# Substitutions in a nanobody against a DUF1330 domain-containing protein

Target, a DUF1330 domain-containing protein from Enterobacteriaceae: MLHDKSAYLVGNFTITNPLLMKEYLAQAGPLVQTFGGKMVLSTDALKPLEGSAQAVFIIIQFPDMEKASSFYQSEEYAPVKQLRIEATTGGFLALTDDQSAHN

Starting nanobody, numbered sequentially along its chain: DVQLVESGGGSVQAGGSLRLSCAASGKTLRRISVGWFRQAPGKEREGVAAGRWSLGLEYYADSVKGRFTVSLDNAENTVYLQMNSLKPEDTALYYCAADRHGSLFFGLPNYYDYWGQGTQVTVSS

A model of the two together, with the target as the first chain:
């Protein structure tokens, strides 16, 4: 029995340097695509109900956790990651999978 | 859903200008990613210019920087591509595209869900 084990990169951040963010996105986009990722949600209209949140929320779907982890840990992403860190503030970036698919 | 209608294509001589329009119905364009792509015969579709105006982000391919300008008319819910100093190499079928998920990865066709039918731009030398 085959299970769909998609993985997700979830991010919540505020853009503080739009020019640097543009540089990050130009380099990150092709790299995410190389690892099979697809942005399936990106919003700046997040409506916080409890706790605190940053202005932008994203979800990128990868084929599996191995692909998602490999993207984040790749040598090509390391310098690109620094652009995002400098271009944004607050929030989090996290990986998860679809736990229902593991059953 | 978003429906996209392009217009403004045509023929011009090198050095000329054209303005392409992409009118949308359904969703306002300010908060989603809208981009212009082009495809010349025998070539892959390539990103030209795009924006996510609610975030103040715009994208231009290196080949068009300084010559093309993408903009949003929020009141008319229409995105424009102003093309100046046109070259024969700009000859292509131009597409307007949008992503309802607000993709931040501009210029990459795989991130766009909705596509217009295209408008032809022909630049003669």
């Amino acid at each position: 029995m085959l299970h769909d084990k998609s993985a997700y990169l979830v991010g919540n951040f505020t853009i503080t340097n739009p020019l640097l963010m543009k540089e990050y996105l130009a380099q990150a986009g092709p790299l995410v695509q190389t690892f099979g990722g697809k942005m399936v949600l990106s919003t700046d209209a997040l409506k916080p109900l409890e706790g605190s949140a940053q202005a932008v929320f994203i979800i990128i779907q990868f084929p599996d956790m191995e692909k998602a982890s490999s993207f984040y840990q790749s040598e090509e992403y390391a310098p690109v990651k620094q652009l995002r860190i400098e271009a944004t503030t607050g929030g989090f970036l996290a990986l998860t999978d679809d736990q229902s698919a593991h059953n | 859903d978003v429906q996209l209608v392009e217009s403004g294509g045509g023929s011009v001589q090198a050095g000329g200008s054209l303005r392409l329009s992409c009118a949308a119905s359904g969703k306002t364009l300010r908060r989603i990613s809208v981009g212009w792509f082009r495809q010349a015969p025998g070539k892959e579709r390539e990103g030209v210019a795009a924006g996510r105006w609610s975030l103040g982000l715009e994208y231009y391919a290196d080949s068009v920087k300084g010559r093309f300008t993408v903009s949003l008319d929020n009141a008319e819910n229409t995105v424009y591509l102003q093309m100046n100093s046109l070259k024969p190499e700009d000859t292509a079928l131009y597409y307007c595209a949008a992503d309802r998920h607000g993709s931040l990865f501009f210029g990459l066709p795989n991130y766009y869900d909705y596509w217009g039918q295209g408008t032809q731009v022909t630049v003669s030398s």

Nothing here is measured in a laboratory: the structures and the effect of every change are computed predictions.

Variant 1. The substitutions G102Y + F105H, both in the nanobody's CDR3, have a strongly negative predicted effect. In the starting design, G102 hydrogen-bonds through its backbone to the target's strand residue S42, while F105 lies against target L25, A28, G29, V32, M39 and I60, a nonpolar patch where a helix meets the sheet. The variant has no reliable pose. Tyrosine may crowd the strand and histidine may be too polar for the patch, but the two effects cannot be separated. The starting design remains the current lead.

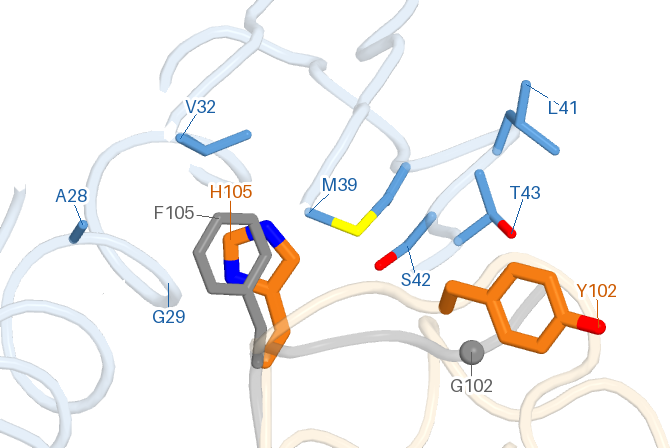
G102Y + F105H laid onto the earlier design's pose near target V32, M39 and S42, with old side chains in gray, new ones in orange and target residues in blue. These views use one predicted model apiece and draw its polar contacts as dashes; the text goes by what most predictions agree on, which may be fewer bonds.

Variant 2. With R52N + H101G, predicted affinity falls. In the current lead, R52 of CDR2 makes a hydrogen bond to target S42 and a salt bridge to target D44. H101 of CDR3 rests on target V40, hydrogen-bonds to its backbone, and also pairs backbone to backbone with S42. Asparagine lacks arginine's reach and charge, and glycine has no side chain, so either could loosen the hold on this strand. The variant cannot be placed with confidence, and neither change is kept.

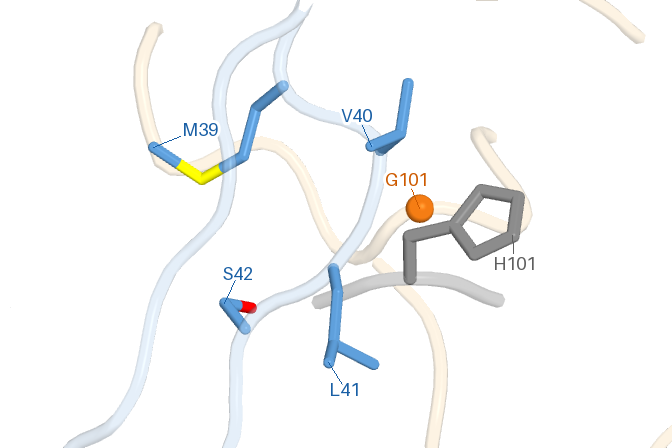
H101G beside target M39, V40, L41 and S42.

Variant 3. G102A alone has a negative predicted effect. It adds only a methyl group to the CDR3 residue whose backbone bonds to target S42, yet no dependable pose emerges. The loop probably passes too close to the strand to house a side chain, or needs a backbone conformation that glycine adopts most easily. Glycine stays.

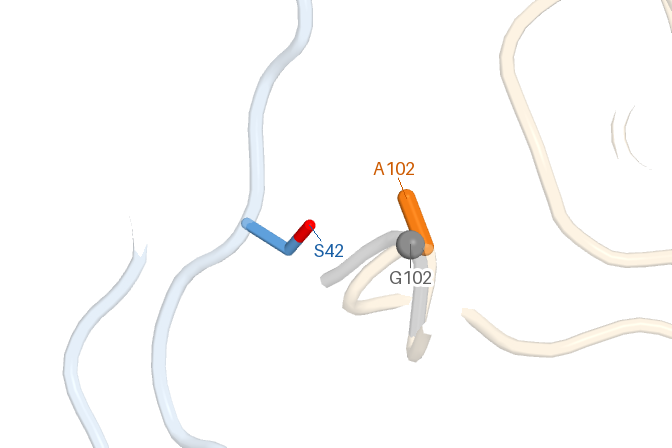
G102A next to target S42.

Variant 4. Predicted affinity rises with Y111Q, in CDR3. The tyrosine lies against target K38 and hydrogen-bonds to the backbone of G29 in the target's helix. Glutamine keeps the K38 contact but bonds instead to the backbone of M39, in the strand, while the nanobody's L108 loses touch with target P30. A flexible amide that can both donate and accept hydrogen bonds seems better matched to this strand backbone than a rigid phenol. The variant becomes the current lead.

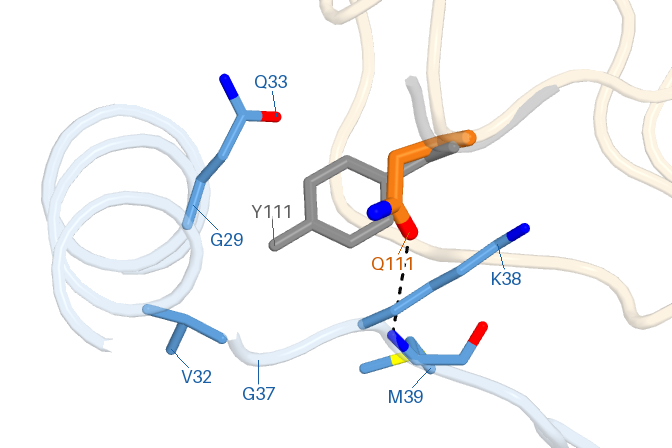
Y111Q among target G29, G37, K38 and M39.

Variant 5. For L55F + F106L, the predicted effect is positive. In CDR2, leucine 55 touches target D44 and V56, and the broader phenylalanine adds T43. Position 106, in CDR3, makes no persistent target contact as either residue. Elsewhere, the nanobody's L104 gains contact with S42, N110 meets Q33, and Q111 adds a hydrogen bond to the backbone of G37. Target D44, however, loses its salt bridges to R31 and R52 and its hydrogen bond to S54. Closer packing may outweigh those polar losses, although this pair alone cannot show which substitution is responsible. Both are carried into the current lead.

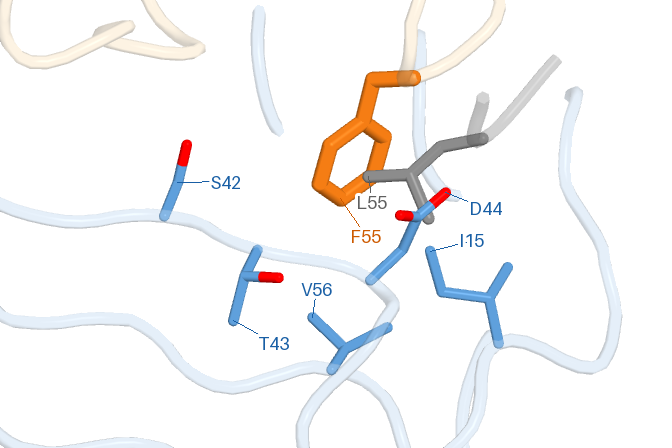
L55F near target I15, T43, D44 and V56.

Variant 6. F55R lowers predicted affinity. Arginine might seem a natural partner for the target's acidic D44, but it only grazes D44 and S42, giving up the ring's packing on T43 and V56. The nanobody's R52 also loses a hydrogen bond to the S42 backbone, and F105 moves off target A28. New hydrogen bonds from N110 to target Q33 and G37, and a salt bridge from D113 to target K38, do not compensate. The site appears to value a packing surface above a complementary charge, and F55 is retained.

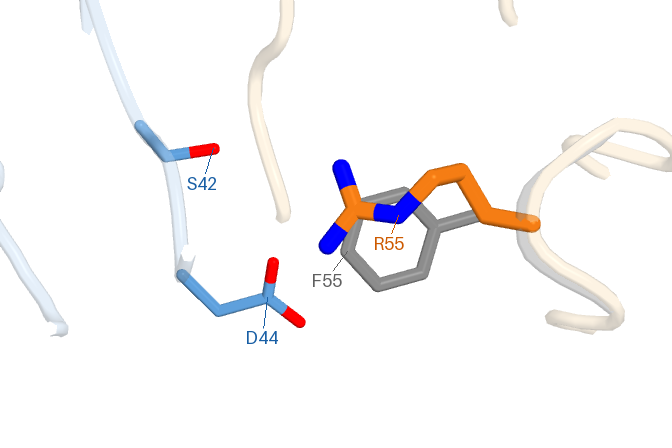
F55R near target S42 and D44, with the old binder laid onto the new pose.

Variant 7. Predicted affinity drops sharply with F105P. The phenylalanine spans the target's nonpolar patch from L25 and V32 on the helix to M39 and I60 on the sheet, whereas the proline variant has no trustworthy pose. Proline's small ring probably cannot cover that area, and its restricted backbone may also distort CDR3. The current lead is unchanged.

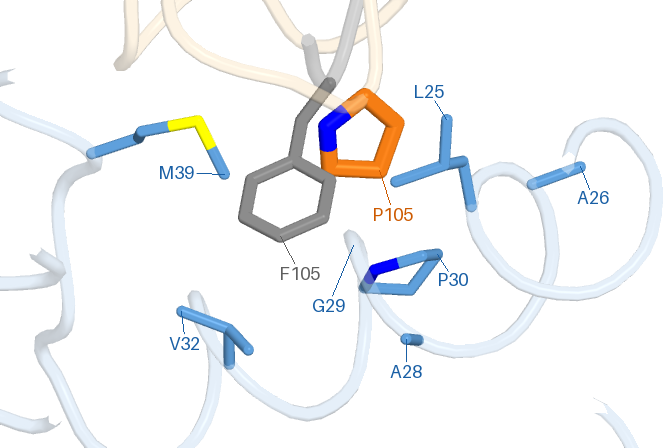
F105P laid onto the earlier design's pose, near target L25, G29, V32 and M39.

Variant 8. The predicted effect of G102D is strongly negative. Aspartate preserves the backbone hydrogen bond to target S42, but the neighboring H101 loses its bond to the backbone of target V40, and Q111 loses its bond to target G37. As with alanine, a side chain here seems to disturb how CDR3 sits along the strand, and a charge in close quarters may add to the cost. The substitution is discarded.

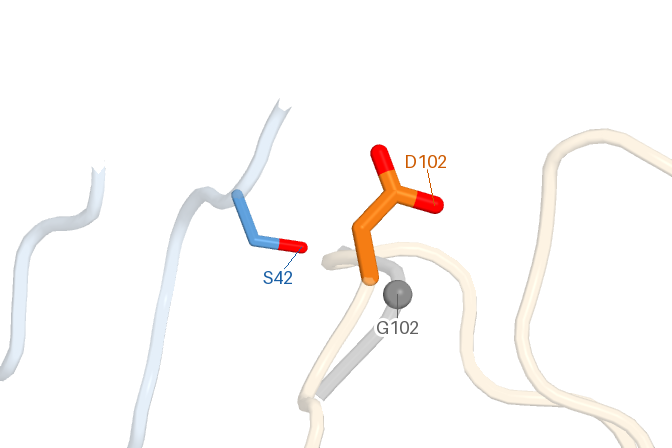
G102D next to target S42.

Variant 9. Combining L57P + S103H brings a large fall in predicted affinity. Both original residues are marginal to the interface: L57 in CDR2 only brushes target L25, and S103 in CDR3 only brushes target M39. Those faint contacts do little to explain why the variant has no reliable pose. Proline could reshape CDR2, or histidine could be too bulky beside G102, but neither is tested alone. Both are set aside.

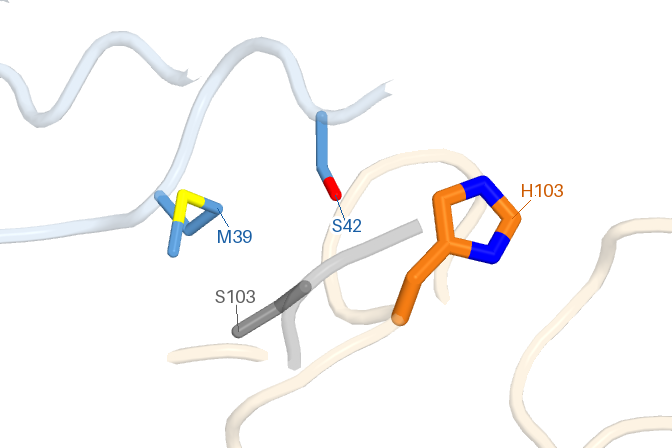
S103H near target M39 and S42.

Variant 10. With F55Q, predicted affinity falls steeply. Where the ring covers target T43, D44 and V56, glutamine makes just a glancing contact with D44. The nanobody's R52 and G102 each lose a hydrogen bond to target S42, although D113 gains a salt bridge to target K38. Like arginine, this flexible polar side chain fails to replace the packing, and the losses at S42 suggest that the ring helps to seat both loops. The current lead keeps F55.

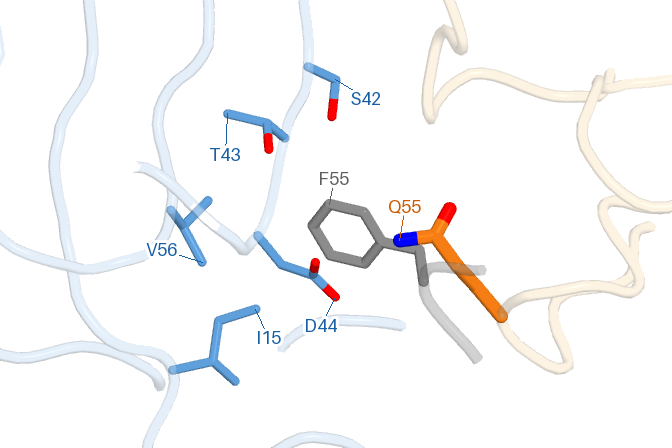
F55Q near target S42, T43, D44 and V56.

Variant 11. The reversion F55L has a negative predicted effect. Leucine touches target I15 and D44 but lacks the ring's contacts with T43 and V56. The nanobody's R31 and S54 recover their salt bridge and hydrogen bond to D44, and L57 meets target M21. Meanwhile R52, H101 and Q111 lose hydrogen bonds to the target backbone at S42, V40 and G37, respectively. Because L106 is still present, this comparison supports crediting phenylalanine 55 in variant 5. It also suggests that the bonds to the target's backbone are worth more than those to D44. Phenylalanine stays.

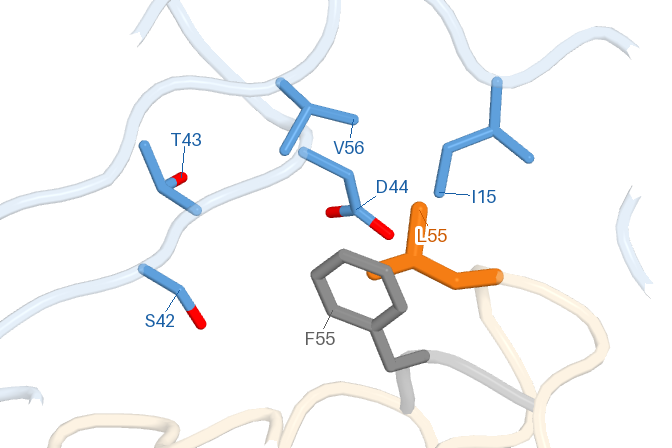
F55L near target I15, T43, D44 and V56.

Variant 12. G102Q sends predicted affinity far down. The backbone hydrogen bond to target S42 survives, and the nanobody's D113 even gains a salt bridge to target K38, so the contacts do not explain the loss. Small, acidic and neutral polar replacements have now each scored below glycine, which points to limited space or backbone strain more than to charge. The current lead stands.

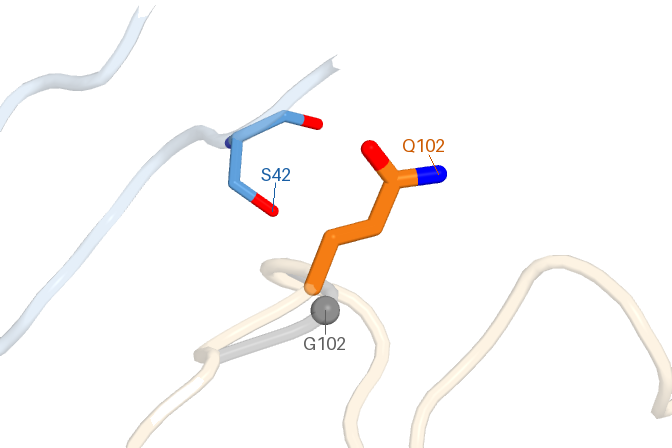
G102Q next to target S42.

Variant 13. For F105Q, the predicted effect is large and negative. The ring's packing against the target's helix and sheet gives way to a complex that cannot be modelled confidently. Glutamine has more reach than proline and leaves the backbone free, but its amide would find few hydrogen-bond partners among target L25, V32, M39 and I60. The variant is not carried forward.

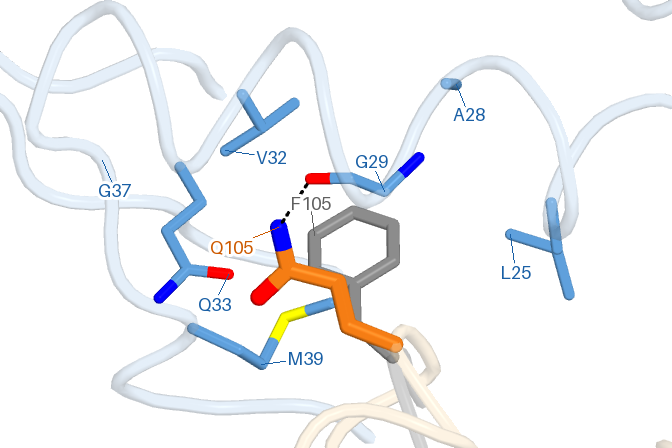
F105Q near target L25, G29, V32 and M39.

Variant 14. Predicted affinity also falls a long way with F105L. Leucine keeps contact with target G29 and V32 on the helix, but loses L25, A28, M39 and I60. Being hydrophobic is evidently not enough: the patch seems to need a side chain long and broad enough to bridge helix and sheet. F105 remains in the current lead.

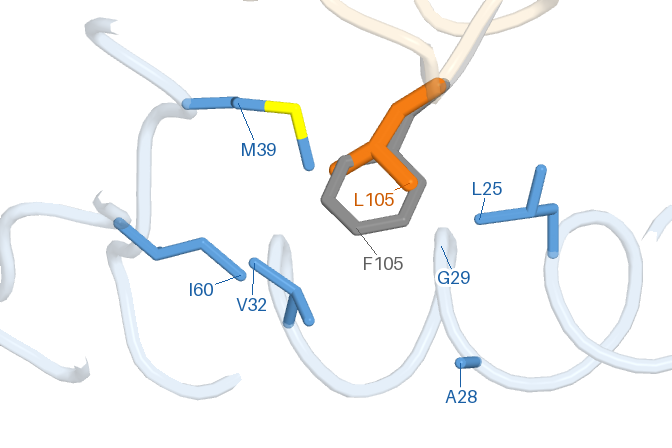
F105L among target L25, A28, G29, V32, M39 and I60.

Variant 15. The pair L57R + L108Y has a strongly negative predicted effect. In CDR2, arginine exchanges leucine's faint contact with target L25 for packing on M21 and a hydrogen bond to the backbone of P18. In CDR3, tyrosine rests on the same helix residues as leucine does, target G29, P30 and Q33. These contacts offer no clear reason for the decline, and it cannot be assigned to either substitution. Both leucines are kept.

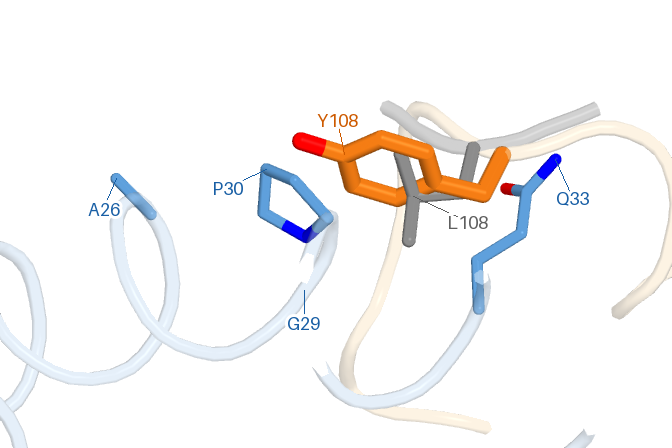
L108Y near target A26, G29, P30 and Q33.

Variant 16. With S103T, predicted affinity rises. Threonine, like serine, only skims target M39, and the one change elsewhere is that the nanobody's F105 loses contact with target A28. The contacts therefore do not account for the gain. One possibility is that threonine's branched side chain steadies CDR3 while adding little bulk. The variant becomes the current lead.

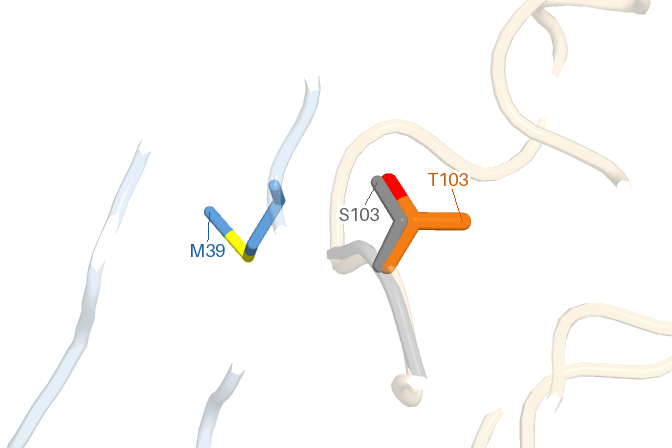
S103T beside target M39.

The best design overall carries L55F + S103T + F106L + Y111Q. Its interface is modelled with confidence, and its predicted affinity is far above that of the starting nanobody.

Final sequence: DVQLVESGGGSVQAGGSLRLSCAASGKTLRRISVGWFRQAPGKEREGVAAGRWSFGLEYYADSVKGRFTVSLDNAENTVYLQMNSLKPEDTALYYCAADRHGTLFLGLPNQYDYWGQGTQVTVSS

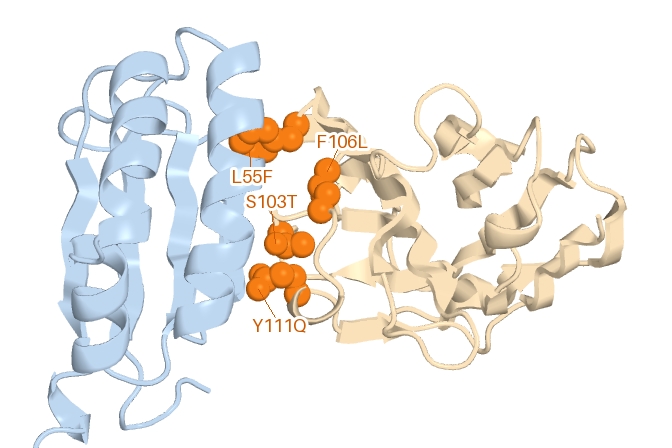
The whole final complex, with the target in pale blue, the nanobody in pale orange and the side chains that differ from the start as orange spheres.

For this target, the predictions favor a binder that covers the nonpolar patch between helix and sheet while hydrogen-bonding along the backbone from G37 to S42. Nanobody position 105 needs a large hydrophobic ring against target L25, G29, V32, M39 and I60, flanked in the model by L104 and L108. Position 55 also does best with phenylalanine, which in the final design lies against target I15, T43, D44 and V56. Along the strand, the predictions favor glycine at 102, threonine over serine at 103, and glutamine over tyrosine at 111, where it bonds to the target backbone at G37, K38 and M39. R52 and H101 bond to target S42 and V40 and are worth keeping, although they are tested only together.

The predictions weigh against any side chain at 102 and against smaller or polar replacements for either interface phenylalanine. They also give little reason to pursue salt bridges at the expense of fit: predicted affinity rises in the variant that loses the bridges to target D44, and falls in every variant that gains one to target K38.